The target is a type II toxin-antitoxin system RelE/ParE family toxin from Rhizobium.

Target sequence: MRVVLSKSAASWLRKEMQYLQQRSPAAARTFTARIAETRLLLGAHPEAGPVARSLPVPRARTFVSGEYLIDYTIHADHVIIVTIRHGRMRPPDLPIEADPEE

Starting minibinder sequence: SKGAKIMDEFIKELNKLLNSGEFSIEKLAKLIKKYMKKFVKEIKKEKNKKKKKKLKKKVKALVANLISIATDDEDDYEEIADMAFKALDKA

In silico complex, binder last:
Amino acid sequence: MRVVLSKSAASWLRKEMQYLQQRSPAAARTFTARIAETRLLLGAHPEAGPVARSLPVPRARTFVSGEYLIDYTIHADHVIIVTIRHGRMRPPDLPIEADPEE
Amino acid sequence: SKGAKIMDEFIKELNKLLNSGEFSIEKLAKLIKKYMKKFVKEIKKEKNKKKKKKLKKKVKALVANLISIATDDEDDYEEIADMAFKALDKA
Repeated sequence: MRVVLSKSAASWLRKEMQYLQQRSPAAARTFTARIAETRLLLGAHPEAGPVARSLPVPRARTFVSGEYLIDYTIHADHVIIVTIRHGRMRPPDLPIEADPEE
Repeated sequence: SKGAKIMDEFIKELNKLLNSGEFSIEKLAKLIKKYMKKFVKEIKKEKNKKKKKKLKKKVKALVANLISIATDDEDDYEEIADMAFKALDKA
């Protein structure tokens, strides 16, 4: 089954890949390999992640891939990865440059 | 390893292209073609048939993922991916 990235997920992946590459080329390589392997797994086993009742998207599922949570939906002939987030860290609801104490 | 170094360089150049303000599908295709030649060269060194097939499958998945991150146009994706996969299949 084909696994497609939403525009939001693709943008997030580009930013994470850029962030990691600037700090550790090996980390960026490991990250991209993990995402590629996760997409192969979800294509072969679309129901691998349980339904995530806490998400605002009906019937959305969440798969845990290392440090990342992959939120996705299953359709007739494809899977859509809707969002990707860091499992141990909640993204701050802050501007790019913001430190709340400033 | 040489495969890891090739991938590190590929990711570095892809990031540079995506952030350059000069992105185009033609530049993406050229970049993919450049690194496919390097991967094919390394894959040809592997003489074990089973290991070679596994390595091709791994490189295909990694490259497909990177192309899909770079473009959301299905026709552009298929054109670039077809070129890359044909090169790997011939190795």

Every structure and binding effect described here was predicted by computation, not measured.

## Round 1: A4D/N65L

In the starting binder, Ala4 on helix 1 rested against the target's Arg29, while Asn65 on helix 3 touched the target's Ala36 and hydrogen-bonded to its Arg39. The predicted effect of A4D/N65L was positive, and this variant became the reference, the design on which later substitutions were built and judged.

Asp4 added a salt bridge to Arg29, and Leu65 lay against the target's Thr32, Ile35 and Ala36. The binder's Leu62 also reached Thr32, although neither position 65 nor its neighbour Ser68 now hydrogen-bonded to Arg39. Charge pairing and better nonpolar packing could each have helped, but their shares could not be separated.

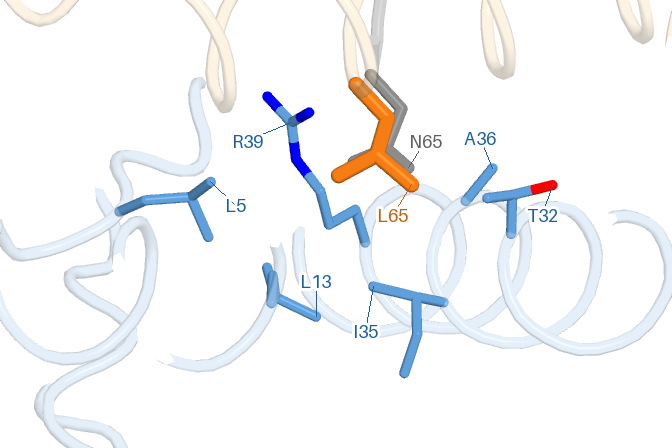
N65L near the target's Thr32, Ile35, Ala36 and Arg39, with the old side chain gray, the new one orange and target residues blue. Each close-up shows one of several predicted models, with close polar atoms joined by dashes; some don't hold up in repeat predictions, and the text doesn't count them.

## Round 2: N15V

Asn15, on the binder's helix 1, lay against the target's Gln18. With valine there, the predicted effect was neutral, and the reference was kept. Val15 touched Met17 and Gln21 of the target as well as Gln18, so a wider set of contacts did not by itself improve the design.

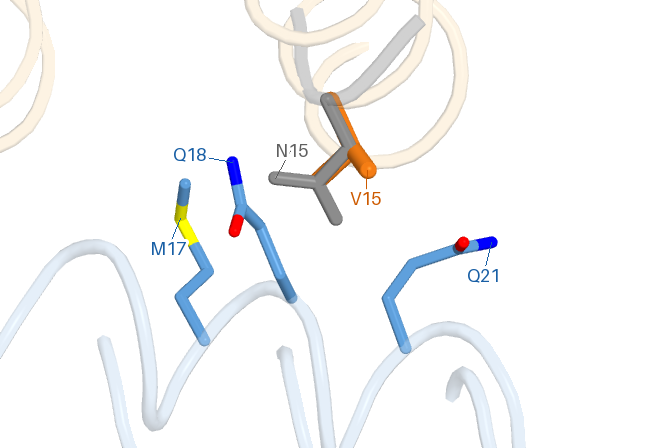
N15V beside the target's Met17, Gln18 and Gln21.

## Round 3: K57H

The binder's Lys57, on helix 3, only grazed the target's Leu40. Histidine in its place had a strongly negative predicted effect and was discarded. The variant could not be placed reliably on the target, a result that so marginal a contact does not explain.

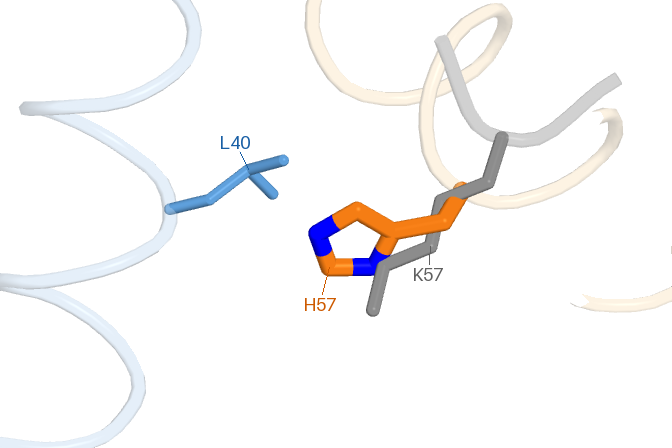
K57H near the target's Leu40.

## Round 4: N19Q

N19Q lengthened a side chain on the binder's helix 1 that hydrogen-bonded to the target's Gln18. The predicted effect was strongly negative, so Asn19 stayed. Gln19 made no lasting contact, the binder shifted, and the salt bridge from its Asp72 to the target's Lys7 disappeared. Hydrogen bonds depend on distance and angle, and the extra methylene may have carried the amide out of position.

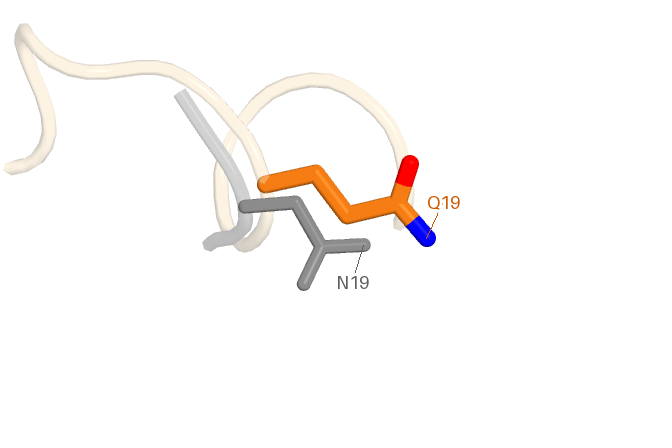
N19Q, with the old binder superimposed on the variant's pose and no target residue near enough to draw.

## Round 5: D4E/D8S

The binder's Asp4 and Asp8, a helical turn apart, both formed salt bridges with the target's Arg29, and Asp8 also touched its Pro25. Together the substitutions had a strongly negative predicted effect and were dropped. No dependable binding mode emerged. Serine removed one charge and glutamate moved the other farther from the backbone, and either could have disrupted the hold on Arg29.

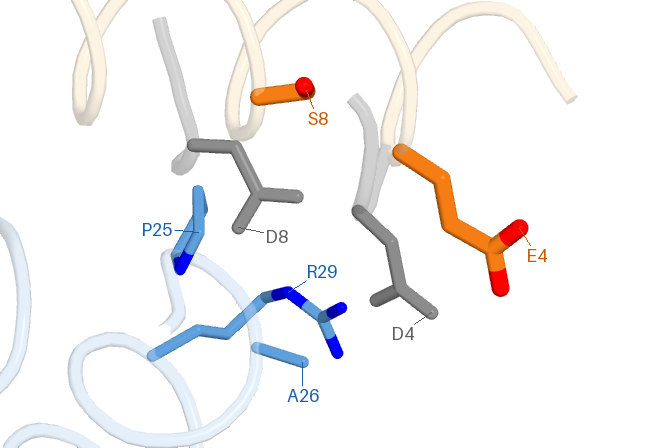
D4E/D8S superimposed on the reference pose, near the target's Pro25, Ala26 and Arg29.

## Round 6: I11N

Ile11, on the binder's helix 1, nestled among the target's Met17, Gln21, Ala28 and Arg29. Asparagine produced a strongly negative predicted effect, and the reference stood. The variant's position on the target was uncertain. A polar amide was probably a poor replacement for a hydrocarbon side chain here, since burying it costs hydrogen bonds to water.

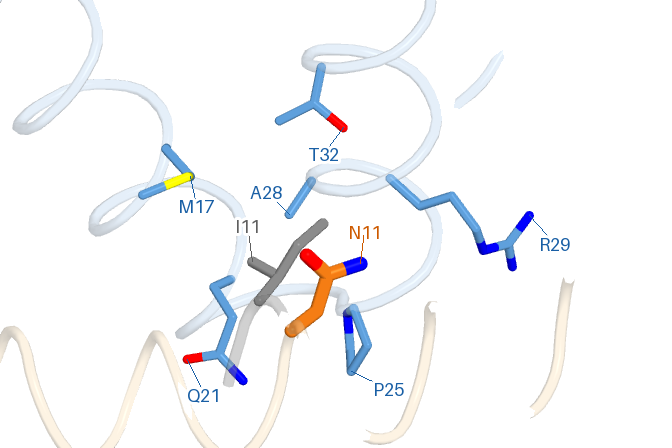
I11N superimposed on the reference pose, among the target's Met17, Gln21, Ala28 and Arg29.

## Round 7: I11T/D72E

This round changed the binder's Ile11, in the same patch around the target's Met17 and Ala28, and Asp72, a loop residue paired with the target's Lys7. For the pair, the predicted effect was strongly negative, and neither was retained. No reliable complex was modelled. Threonine is branched like isoleucine but smaller and more polar, which may have weakened the packing, though the longer acid at 72 could also have contributed.

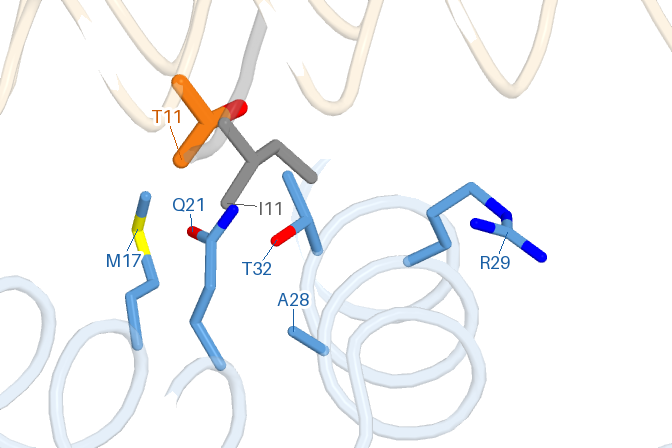
I11T among the target's Met17, Gln21, Ala28, Arg29 and Thr32.

## Round 8: D4K

D4K reversed the charge of a binder residue that formed a salt bridge with the target's Arg29. Its predicted effect was strongly negative, leaving Asp4 in place. Lys4 still touched Arg29 and made a backbone hydrogen bond with it, but the salt bridge was gone. The binder's Ile11 and Lys12 lost the target's Gln21, while Ile11 gained its Thr32. Placing a positive charge beside an arginine was the likely problem.

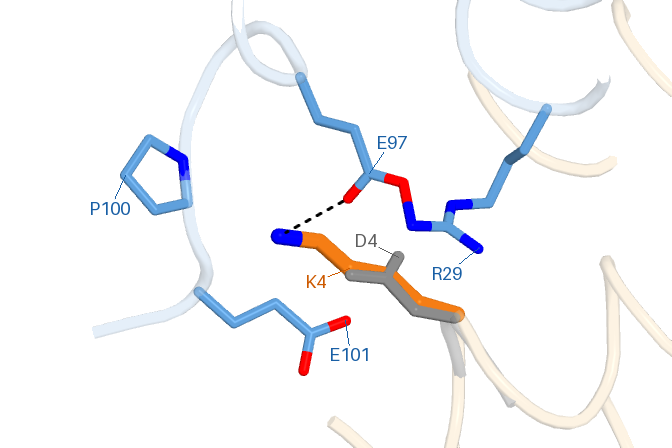
D4K with the target's Arg29, Glu97, Pro100 and Glu101.

## Round 9: I11L/K57E

The binder's Ile11, which contacted the target's Met17, Gln21, Ala28 and Arg29, became leucine, and its Lys57, at the edge of the target's Leu40, became glutamate. The predicted effect was neutral, so the reference did not change.

Leu11 sat against Ala28, Arg29 and Thr32 of the target, and Glu57 had no persistent partner. A hydrophobic residue of the same size apparently sufficed at 11, at least in this pairing. Tolerance of glutamate also suggested that loss of positive charge had not been the trouble with K57H.

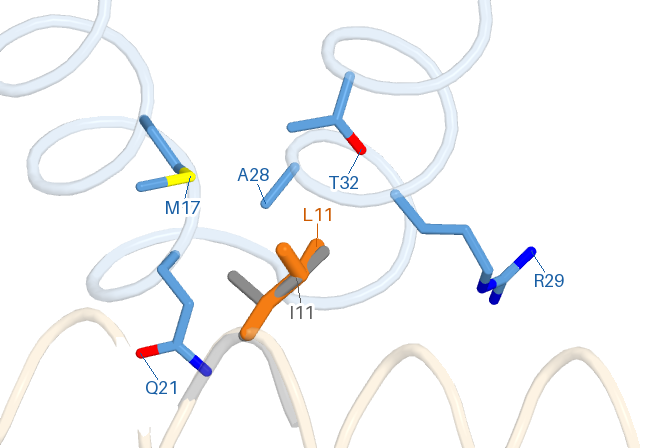
I11L among the target's Met17, Gln21, Ala28, Arg29 and Thr32.

## Round 10: L66M

Leu66, on the binder's helix 3, brushed the target's Met17 and Thr32. Methionine was neutral in its predicted effect and was not adopted. Met66 settled more fully against both residues, and the binder's Leu14 also met Met17. The added packing may have been offset by the cost of ordering a more flexible side chain.

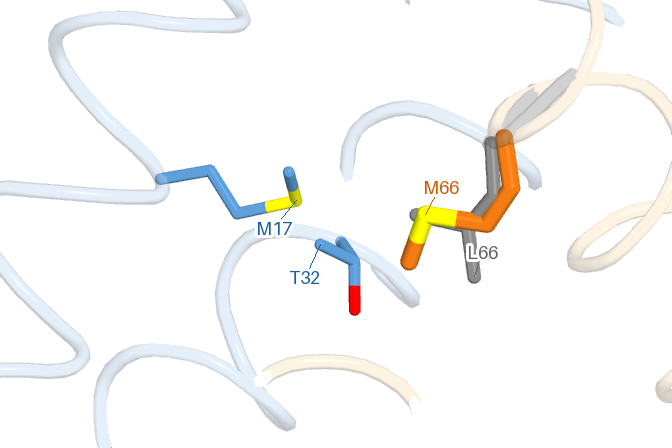
L66M beside the target's Met17 and Thr32.

## Round 11: A61G

A61G removed a methyl group on the binder's helix 3 that rested on the target's Leu40. The predicted effect was again neutral, and alanine was kept. Gly61 only skimmed the target's Ala36 and Leu40, suggesting that the methyl had contributed little.

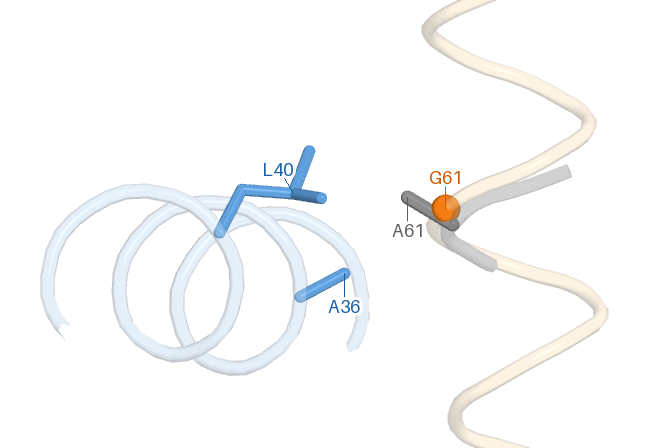
A61G near the target's Ala36 and Leu40.

## Round 12: I11V/L65F

Here the binder's Ile11, against the target's Met17, Gln21, Ala28 and Arg29, was shortened, while its Leu65, against the target's Thr32, Ile35 and Ala36, was enlarged. The combination had a neutral predicted effect and did not replace the reference.

Val11 kept only Met17 and Gln21. Phe65 extended leucine's contacts to the target's Leu13 and Arg39, and the binder's Ile69 picked up Met17. Either both substitutions were harmless, or a gain at one site balanced a loss at the other.

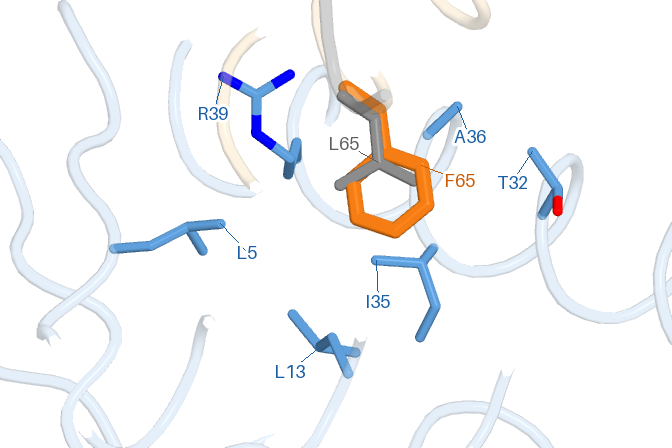
L65F among the target's Leu13, Thr32, Ile35, Ala36 and Arg39.

## Round 13: L65Q/D72W

The binder's Leu65 covered the target's Thr32, Ile35 and Ala36, and its Asp72 paired with the target's Lys7. Replacing both gave a strongly negative predicted effect, and the variant was set aside. It had no well-defined place on the target. Glutamine brought an amide to a largely nonpolar patch, and tryptophan traded a salt bridge for bulk, so either might have been responsible.

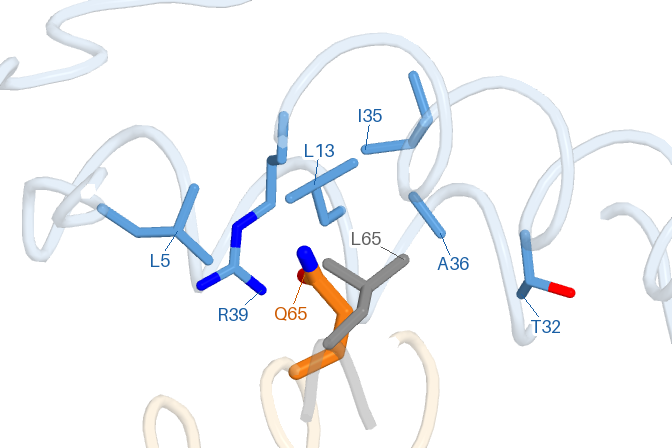
L65Q superimposed on the reference pose, near the target's Thr32, Ile35, Ala36 and Arg39.

## Round 14: I11R/A61V

These substitutions enlarged the binder's Ile11, whose contacts included the target's Met17 and Arg29, and its Ala61, next to the target's Leu40. The predicted effect proved strongly negative, and the reference remained. No trustworthy arrangement was found. Arg11 would have put a long, positive side chain beside Arg29, a plausible cause, although crowding by Val61 could not be excluded.

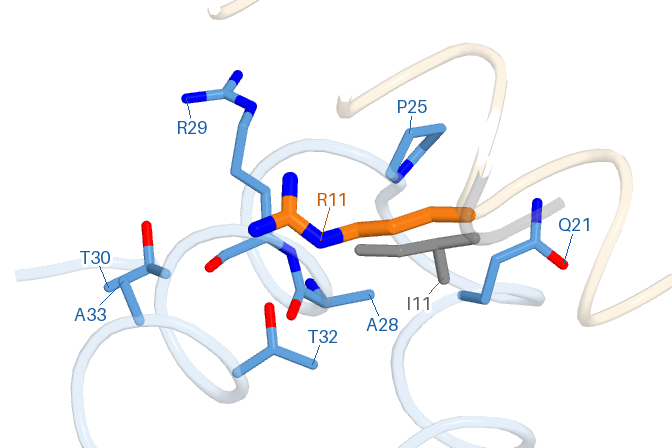
I11R superimposed on the reference pose, near the target's Gln21, Ala28, Arg29 and Thr32.

## Round 15: I11V

Valine was now the only substitution, trimming one carbon from the binder's Ile11 where it met the target's Met17, Gln21, Ala28 and Arg29. On its own it had a strongly negative predicted effect and was rejected.

The variant could not be docked with confidence, perhaps because valine was too short to span the patch. Since the same substitution had been tolerated alongside L65F, the broader packing of Phe65 had probably compensated in round 12. A neutral pair can conceal opposing effects.

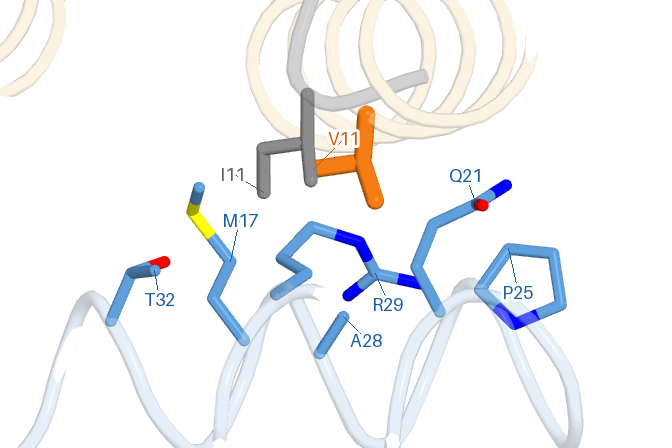
I11V superimposed on the reference pose, among the target's Met17, Gln21, Ala28 and Arg29.

## Round 16: D4E/L65A

The binder's Asp4 formed a salt bridge with the target's Arg29, and its Leu65 lay on the target's Thr32, Ile35 and Ala36. A strongly negative predicted effect followed from changing both, so neither substitution was kept. The binding mode was unresolved. Alanine probably left the nonpolar patch underfilled, but glutamate may also have been a poor fit, as it was never tested alone at position 4.

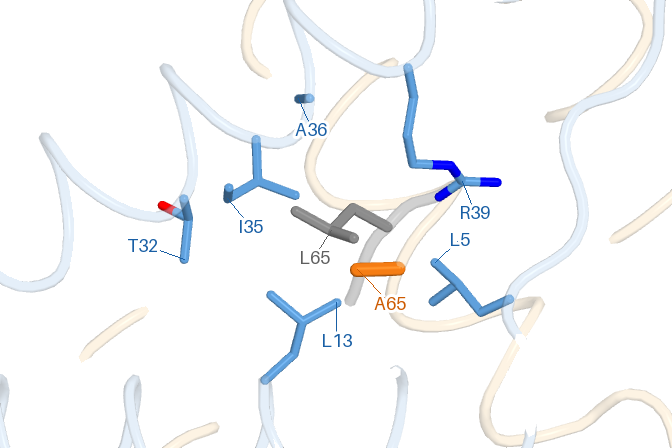
D4E/L65A at position 65, superimposed on the reference pose near the target's Thr32, Ile35 and Ala36.

## Round 17: L65R

L65R put a charge where the binder's leucine had met the target's Thr32, Ile35 and Ala36. The predicted effect was negative, and Leu65 stayed. The binder took up a different pose, with Arg65 forming a salt bridge to the target's Glu67. The original patch, nonpolar and bordered by the target's Arg39, probably disfavored a positive side chain, and the new pairing did not make up for leaving it.

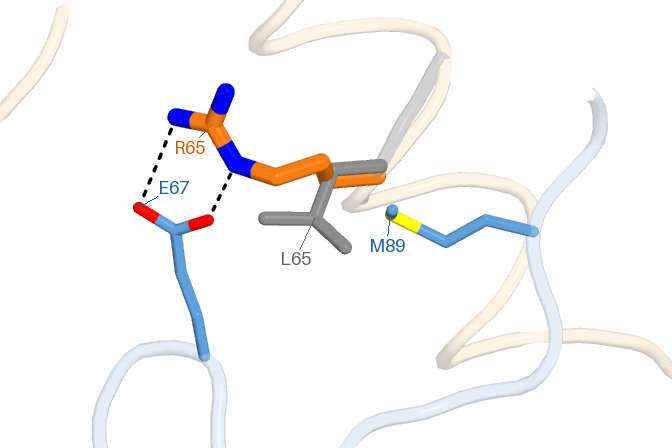
L65R near the target's Glu67 and Met89, with the old binder superimposed on the variant's pose.

## Round 18: L62H

Leu62, on the binder's helix 3, lay against the target's Thr32 and Ala33. With histidine, the predicted effect was positive, and the variant became the new reference.

His62 kept both contacts, reached the target's Arg29, and hydrogen-bonded to Thr32 and the backbone of Ala33. Elsewhere, the binder's Ser68 regained its hydrogen bond to the target's Arg39 and its Ile69 touched the target's Met17, although the salt bridge from its Asp72 to the target's Lys7 was lost. The imidazole ring likely helped because it could preserve packing while finding partners for its polar atoms.

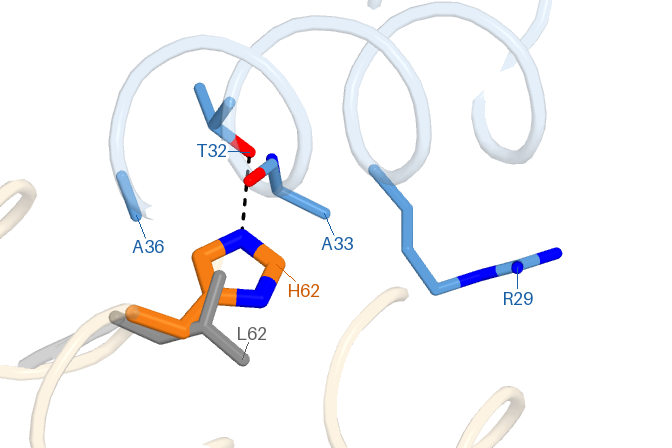
L62H beside the target's Arg29, Thr32, Ala33 and Ala36.

## Round 19: I11H/L18V

On the binder's helix 1, Ile11 contacted the target's Met17, Gln21, Ala28 and Arg29, and Leu18 rested on the target's Arg14. This pair had a negative predicted effect relative to the His62 reference and was not carried forward.

Val18 still touched Arg14. His11 kept Ala28 and Arg29 and hydrogen-bonded to the target's Thr32, but left Met17 and Gln21. The binder also lost the contacts of Lys12 with Gln21 and Leu66 with Thr32, along with the hydrogen bond from His62 to the target's Ala33 backbone. His11 may have disturbed the arrangement around Thr32, though a cost from Val18 remained possible.

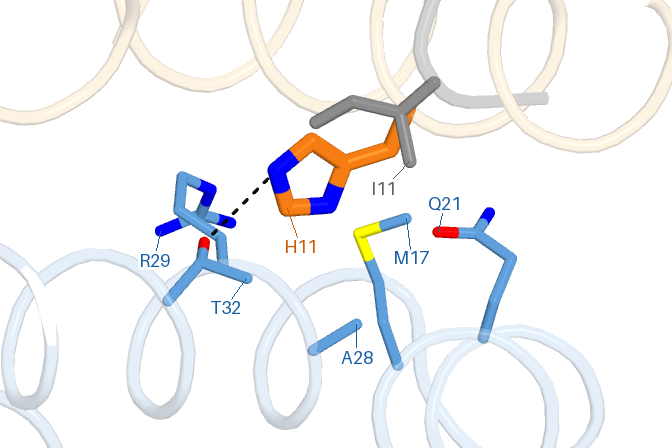
I11H among the target's Met17, Gln21, Ala28, Arg29 and Thr32.

## What this target wants

The best design came from round 18 and carried A4D/L62H/N65L. Its interface was modelled with confidence, and its predicted binding was far better than that of the starting design.

Final sequence: SKGDKIMDEFIKELNKLLNSGEFSIEKLAKLIKKYMKKFVKEIKKEKNKKKKKKLKKKVKAHVALLISIATDDEDDYEEIADMAFKALDKA

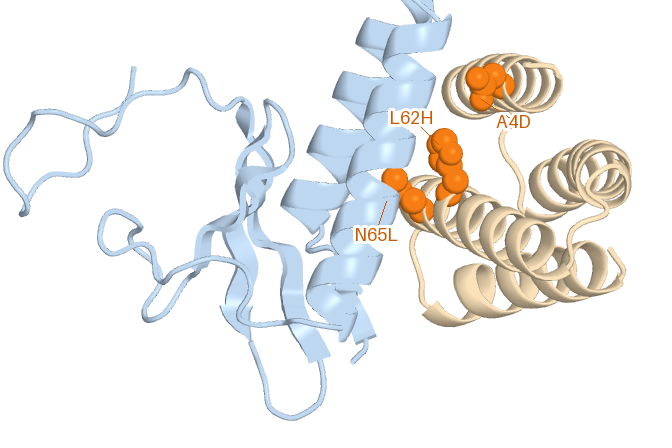
The final complex, with the target pale blue, the binder pale orange and the side chains that differ from the start as orange spheres.

On the binder's helix 1, the predictions favored aspartates at 4 and 8 around the target's Arg29, and a full-sized aliphatic residue at 11 against its Met17 and Ala28. Isoleucine served there, and leucine was tolerated in one pairing. At 19, they preferred asparagine to the longer glutamine opposite the target's Gln18.

On helix 3, they favored histidine at 62, for packing and hydrogen bonding at the target's Thr32 and Ala33, and a large nonpolar residue at 65, over its Ile35 and Ala36. Leucine was retained at 65, and phenylalanine looked promising but was never tested alone. The substitutions tried at binder positions 15 and 66, and glycine at 61, made little difference.

The predictions argued against positive charge near the target's Arg29, against smaller or polar side chains at binder position 11, and against tiny, polar or charged ones at 65. Histidine at 57 was also disfavored, for no evident reason. Added contacts were not enough in themselves: the favored designs gained them while keeping the existing packing largely intact.